A glutamine at the end of a helix sits in the middle of this site on a DNA methyltransferase, and all three binding loops (CDRs) of the starting nanobody reached it.

Target sequence: MQSFTERVVAIIQQIPPGHVMTYGQVAAEAGNPRGARQVVRVLHSMSKKYDLPWHRIINAQGGISTPENAEEKGNAQRQRLTSEGVQFDDKGRIPLEIYRWHPPL

Starting nanobody: QGQLVESGGGLVQPGGSLRLSCADAGSDFSVAALAWYRQAPGKERELVARIITLSFTDYADFVKGRFTISRDNAKSTLYLQMNSLKPEDTAMYYCARKRYGVSGDSTYWGQGTRVTVSA

This is the structural model for those sequences.
Amino acid sequence: MQSFTERVVAIIQQIPPGHVMTYGQVAAEAGNPRGARQVVRVLHSMSKKYDLPWHRIINAQGGISTPENAEEKGNAQRQRLTSEGVQFDDKGRIPLEIYRWHPPL
Amino acid sequence: QGQLVESGGGLVQPGGSLRLSCADAGSDFSVAALAWYRQAPGKERELVARIITLSFTDYADFVKGRFTISRDNAKSTLYLQMNSLKPEDTAMYYCARKRYGVSGDSTYWGQGTRVTVSA
Repeated sequence: MQSFTERVVAIIQQIPPGHVMTYGQVAAEAGNPRGARQVVRVLHSMSKKYDLPWHRIINAQGGISTPENAEEKGNAQRQRLTSEGVQFDDKGRIPLEIYRWHPPL
Repeated sequence: QGQLVESGGGLVQPGGSLRLSCADAGSDFSVAALAWYRQAPGKERELVARIITLSFTDYADFVKGRFTISRDNAKSTLYLQMNSLKPEDTAMYYCARKRYGVSGDSTYWGQGTRVTVSA
């Protein structure tokens, strides 16, 4: 048996460099399409423990989120994605049609 | 990291079946993405199958429905059921834990189990 949290961790660990997923996409792939907020909580609580590539999870509009430490965390996320070859558009968004990771069916 | 230990390899005739097992001693198995790779003499290791969740699996094209990857989290064991074996499947088979992280990717390998398919 795997819990939703365990499925989320396992899925996020498989996102390759230069690719992204949305919070809702991760939730749906983990078996709860309504679980986007739960994915945020998993990233908050589990990223350090499992060295999760948290920077590869973005919002549905292709934007990086603005959490409590918005400027510092957003800058770090942008830097990590840029170092992996991800290019932001003129509005600071990531074109999902180019960079979205599509796990095998 | 714990140790991955493969078993179940052997000599089999073409068309036969084998079930490989990979026991994971001392790891947090339930959050791991797990895979089988193979390496024939003189060739590079190649992915055979990957399992991320119980229902999220990925197979190399050459498998063509002949192999099935599965996991039993209660037993901390990864399986590969291999049917309709061909001589081309002869190789050392390795289980692996693979992840991508903030600090880069990592893959932890078992020691391998030999599969020989001969006429």

That glutamine is the target's Q14. Residues are numbered sequentially along each chain, with no antibody scheme applied. Every structure and binding verdict here came from computation, not measurement.

The first candidate paired R99A and Y100S in CDR3. Once they were made, the predicted interaction was weaker. The binder's R99 had formed a salt bridge with target D51, while Y100 lay along target Q13 to P17. No reliable pose emerged. Losing the charge, the ring or both could explain the drop.

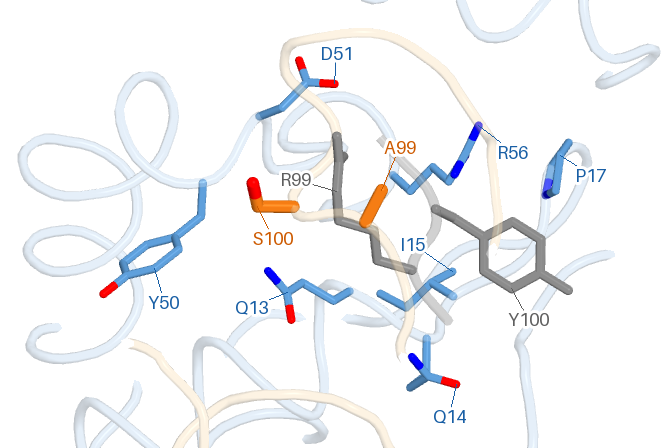
R99A and Y100S overlaid on the earlier pose near target Q13, P17 and D51, with old side chains gray, new ones orange and target residues blue. In every panel, a dashed line is a polar contact in that particular model; the discussion ignores those that don't recur across predictions.

Next came I52T in CDR2: a far worse binder, by prediction. The isoleucine had rested against A10, I11 and Q14 on the target helix. Threonine is smaller and polar, so it probably covered this largely greasy patch poorly, though its placement was uncertain.

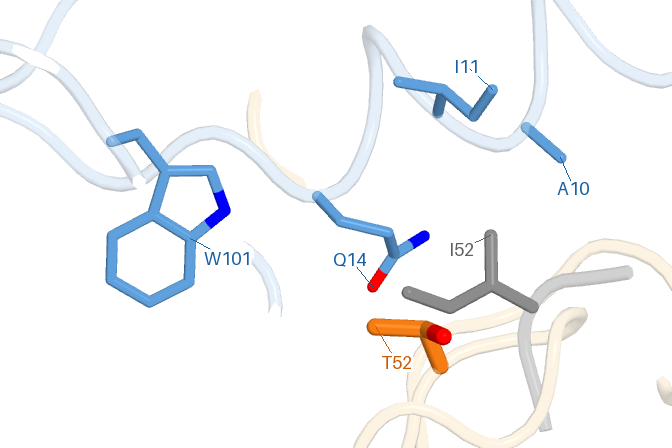
I52T beside target A10, I11 and Q14.

With I52Y and R99I installed, the nanobody was predicted to be far inferior, and its pose was unresolved. Tyrosine may have crowded the helix around target I11, and isoleucine could not pair with the charge of target D51. Neither can take the blame alone.

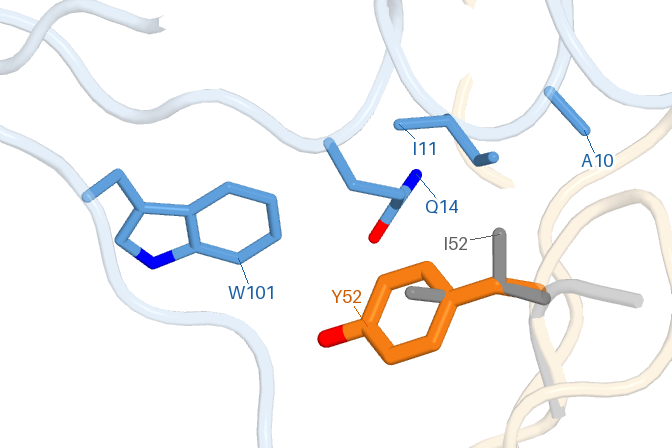
I52Y overlaid on the earlier pose near target A10, I11 and Q14.

The binder was then changed by V31Y in CDR1 and T53M in CDR2. What followed was a large loss in predicted binding. V31 had touched target E6, V9 and Y50, and T53 had met target R7 and I11. Without a dependable pose, the effects of the two replacements could not be untangled.

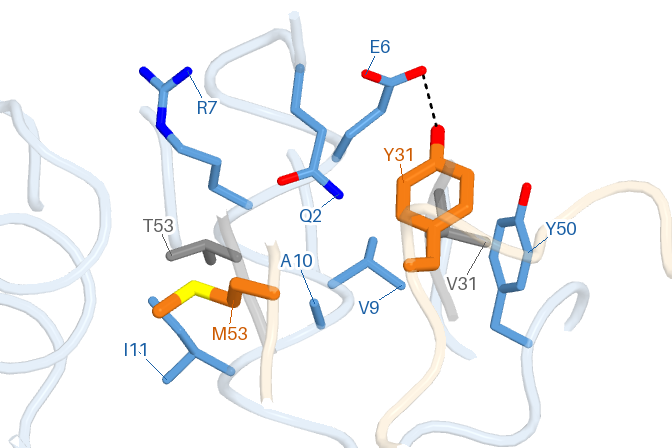
V31Y and T53M among target E6, R7, V9, I11 and Y50.

Once I52Y and F56I were made in CDR2, the modelled interaction was badly undermined. F56 had bridged the target's I11 and its prolines P103 and P104. No trustworthy pose showed what replaced those contacts, but I52Y had now appeared in two poor candidates, consistent with limited room against the helix.

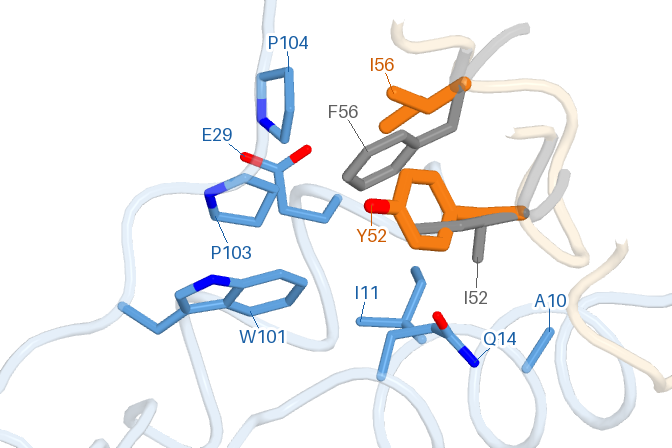
I52Y and F56I overlaid on the earlier pose near target I11, Q14, P103 and P104.

For T53K, the computed verdict was much weaker binding. The threonine had sat against target R7 and I11, where lysine would bring a long, positively charged chain close to an arginine. Repulsion or crowding is plausible, although the complex could not be placed with confidence.

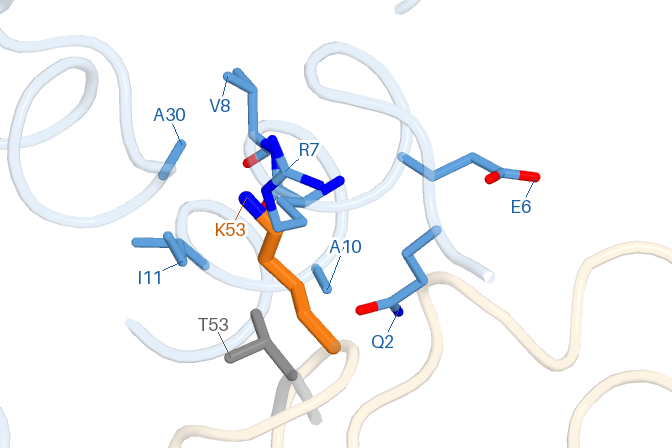
T53K overlaid on the earlier pose near target R7 and I11.

With F56L installed, the nanobody was predicted to bind better, and it replaced the start as the current lead. Leucine kept the contacts with target I11 and P103 but gave up P104, which the binder's I52 now reached. Binder D28 also met target Y50, and binder V102 met target P53. A smaller hydrophobic side chain may have let the loops settle more closely.

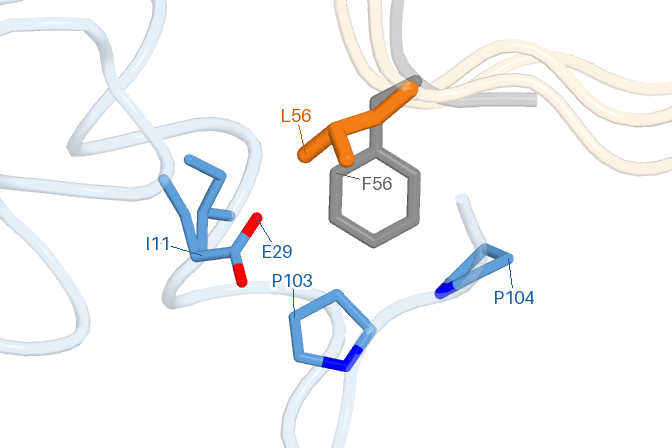
F56L beside target I11, E29, P103 and P104.

That lead was changed by R99E, and predicted binding fell steeply. The arginine had leaned on target Q13 and, in the starting design, paired with target D51. No clear pose resulted, but a glutamate near that aspartate would probably be repelled.

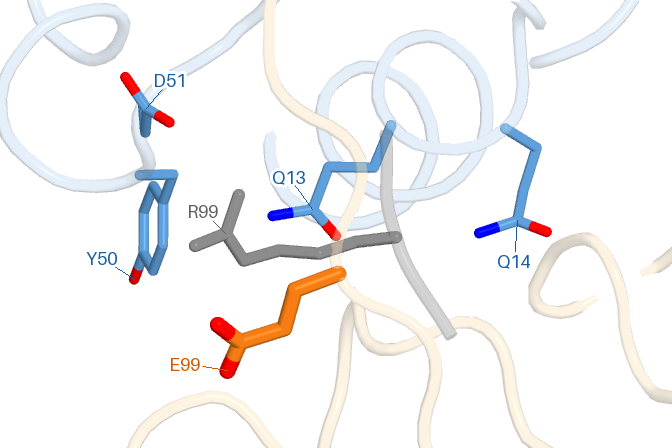
R99E overlaid on the earlier pose near target Q13 and D51.

Once A33K was made in CDR1, the computed interaction was severely weakened, with no settled pose. Alanine's lone methyl group had fitted against target Q14, and there was probably little space there for a long, charged side chain.

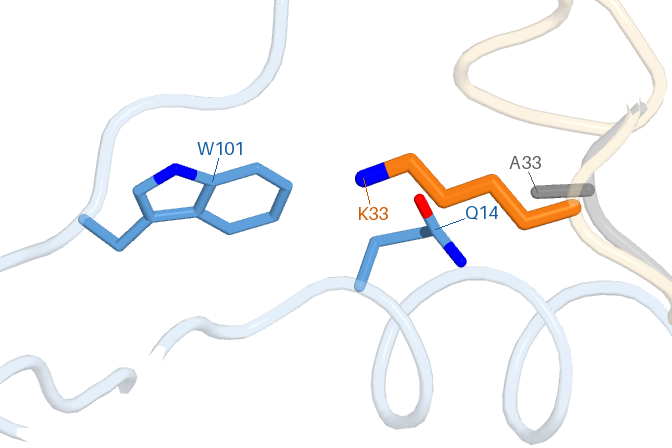
A33K overlaid on the earlier pose near target Q14 and W101.

Then came V31H with L56N: expected to bind far worse. The valine had touched target E6, V9 and Y50, and the leucine target I11 and P103. Both mutations put polar groups where hydrocarbon had been, a likely cost, though the pose was too uncertain to show which mattered.

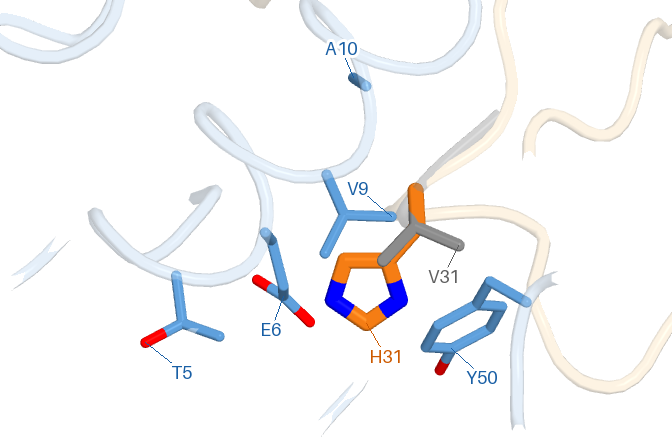
V31H overlaid on the earlier pose near target E6, V9 and Y50.

With Y100V installed, the binder came out far inferior in the prediction. The tyrosine had spread over target Q14, I15, P16 and P17, while its backbone hydrogen-bonded to that of Q13. No convincing pose was found, but valine presumably could not match the broad face that a ring offers to prolines.

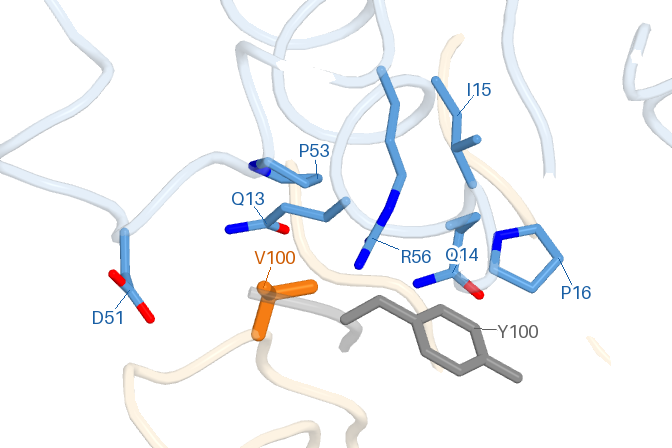
Y100V overlaid on the earlier pose near target Q13, Q14, I15 and P16.

The next candidate carried V31F and D58N. Predicted binding improved, and it became the current lead. F31 met the same target E6, V9 and Y50 as valine had, and N58 in CDR2 stayed against target P104. Binder D28 gained a hydrogen bond to target Y50, while binder S30 lost one to target E6.

Phenylalanine may have filled its patch more fully, or removing a charge beside a proline may have helped. The earlier tyrosine and histidine at position 31 were more polar rings, but each came with another mutation, so the comparison is loose.

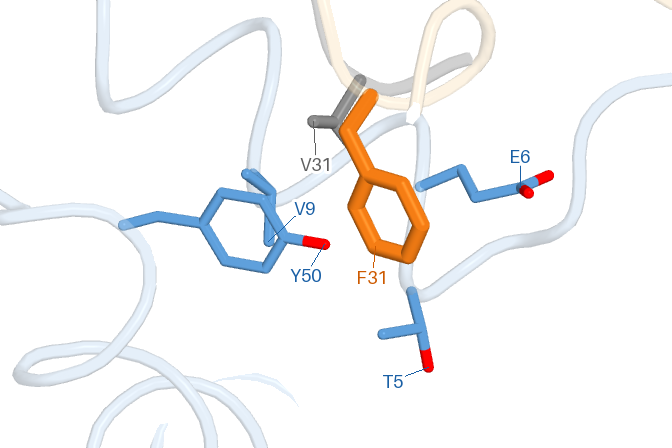
V31F beside target E6, V9 and Y50.

Once N58D and Y100V were made, the predicted interaction was much weaker. The restored aspartate still touched target P104. V100 kept the backbone hydrogen bond to target Q13 and contact with P17, but lost Q14, I15 and P16. Since Y100V had already fared badly alone, that missing coverage was probably the main cost.

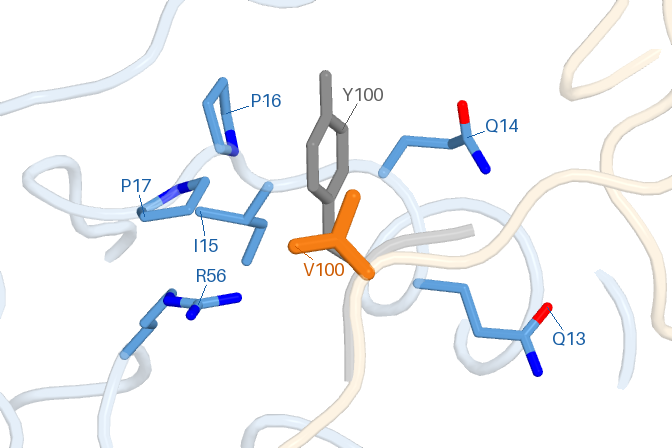
Y100V beside the target stretch from Q13 to P17.

For A33T with T53A, the forecast was a far poorer binder. T33 added hydrogen bonds to target Q14 and the backbone of A10, and the backbone of binder L54 gained one to target Q2. Meanwhile, A53 kept target R7 but lost I11. Lost hydrophobic contact or crowding at position 33 may have outweighed the new bonds, which often only replace bonds to water.

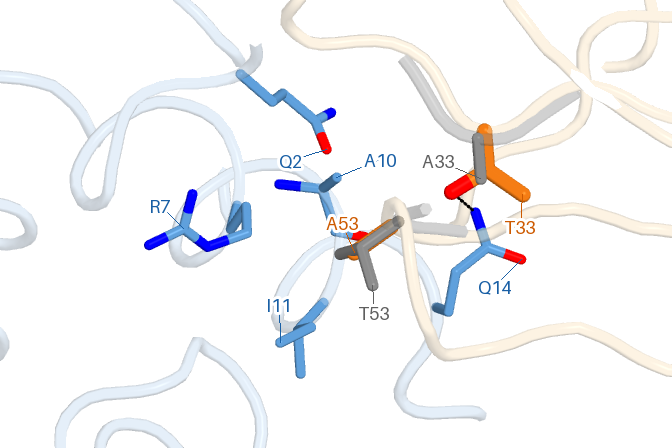
A33T and T53A among target R7, A10, I11 and Q14.

With N58Y and K98H installed, the nanobody was modelled as a superior binder and became the current lead. Y58 extended beyond target P104 to L105, while H98 in CDR3 kept the backbone hydrogen bond that lysine had made to target Q14. A ring suits a surface of proline and leucine, but the histidine may have contributed too.

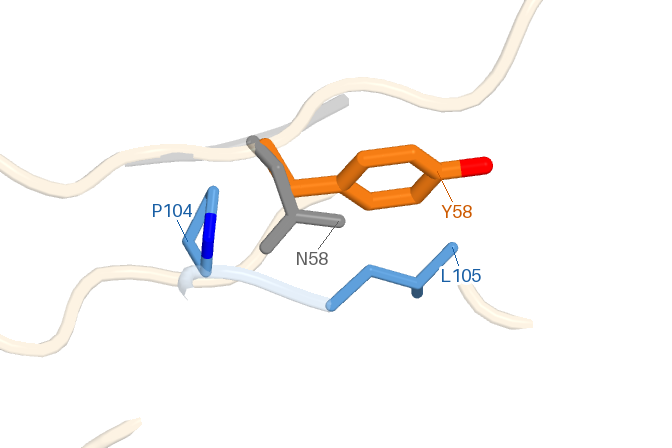
N58Y beside target P104 and L105.

The binder was next altered by A33V and T107V. What followed was a sharp decline in computed binding. Position 107, in CDR3, made no lasting target contact either way. V33 touched target A10 as well as Q14, but binder I52 lost target P104, binder L56 lost target I11, and hydrogen bonds around target Q2 and E6 were reshuffled. Extra bulk at position 33 may have nudged CDR2 out of place.

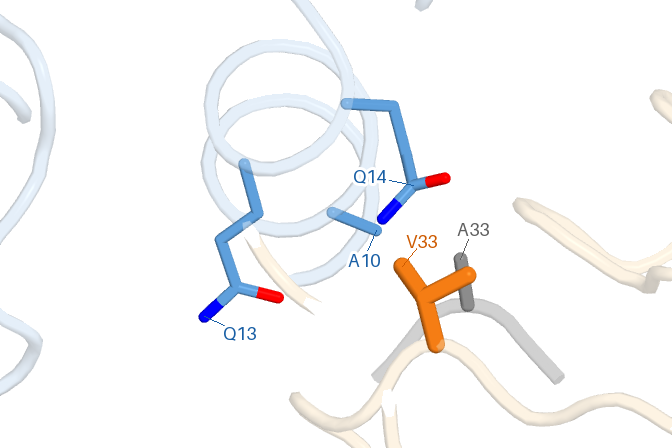
A33V beside target A10, Q13 and Q14.

Once R50H was made in CDR2, the predicted interaction weakened. Histidine hydrogen-bonded to target Q14, as arginine had. Binder N73 gained a hydrogen bond to the backbone of target M1, and binder I52 lost touch with target P104. These small shifts do not clearly explain the result.

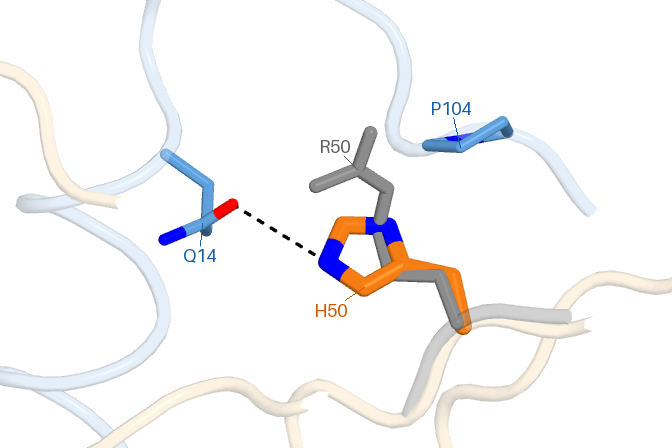
R50H beside target Q14 and P104.

The best design overall was therefore the lead carrying V31F, F56L, D58Y and K98H relative to the start. It was predicted to bind far better than the starting nanobody, with a confidently modelled interface.

Final nanobody: QGQLVESGGGLVQPGGSLRLSCADAGSDFSFAALAWYRQAPGKERELVARIITLSLTYYADFVKGRFTISRDNAKSTLYLQMNSLKPEDTAMYYCARHRYGVSGDSTYWGQGTRVTVSA

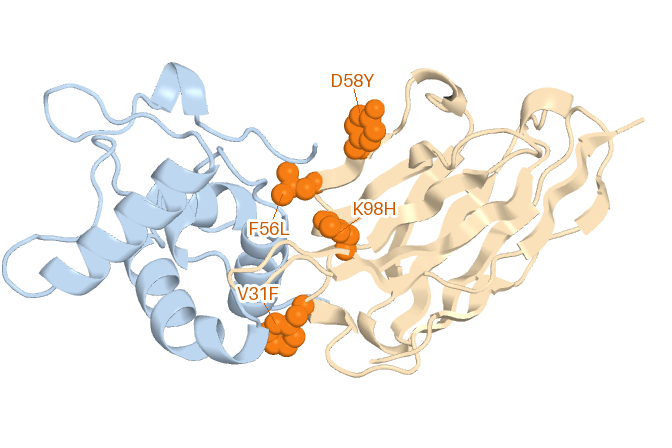
The final complex, with the target pale blue, the binder pale orange and side chains that differ from the start as orange spheres.

For this target, the predictions favor hydrophobic side chains of carefully matched size along the helix that ends at Q14. On the binder, that means isoleucine at 52, compact threonine at 53, leucine in preference to phenylalanine at 56, and little alanine at 33. They also favor rings around the edges: Y100 over target P16 and P17, F31 by target V9 and Y50, and Y58 by target P104 and L105, although the last two were only introduced alongside other mutations.

Polar contacts complete the modelled fit, with binder R50 and the backbone of position 98 holding target Q14, and binder R99, V102 and S103 gathered around target D51. The predictions argue against a negative charge at binder position 99, lysine at 53, extra bulk at 33, a polar or oversized residue at 52, and giving up the ring at 100.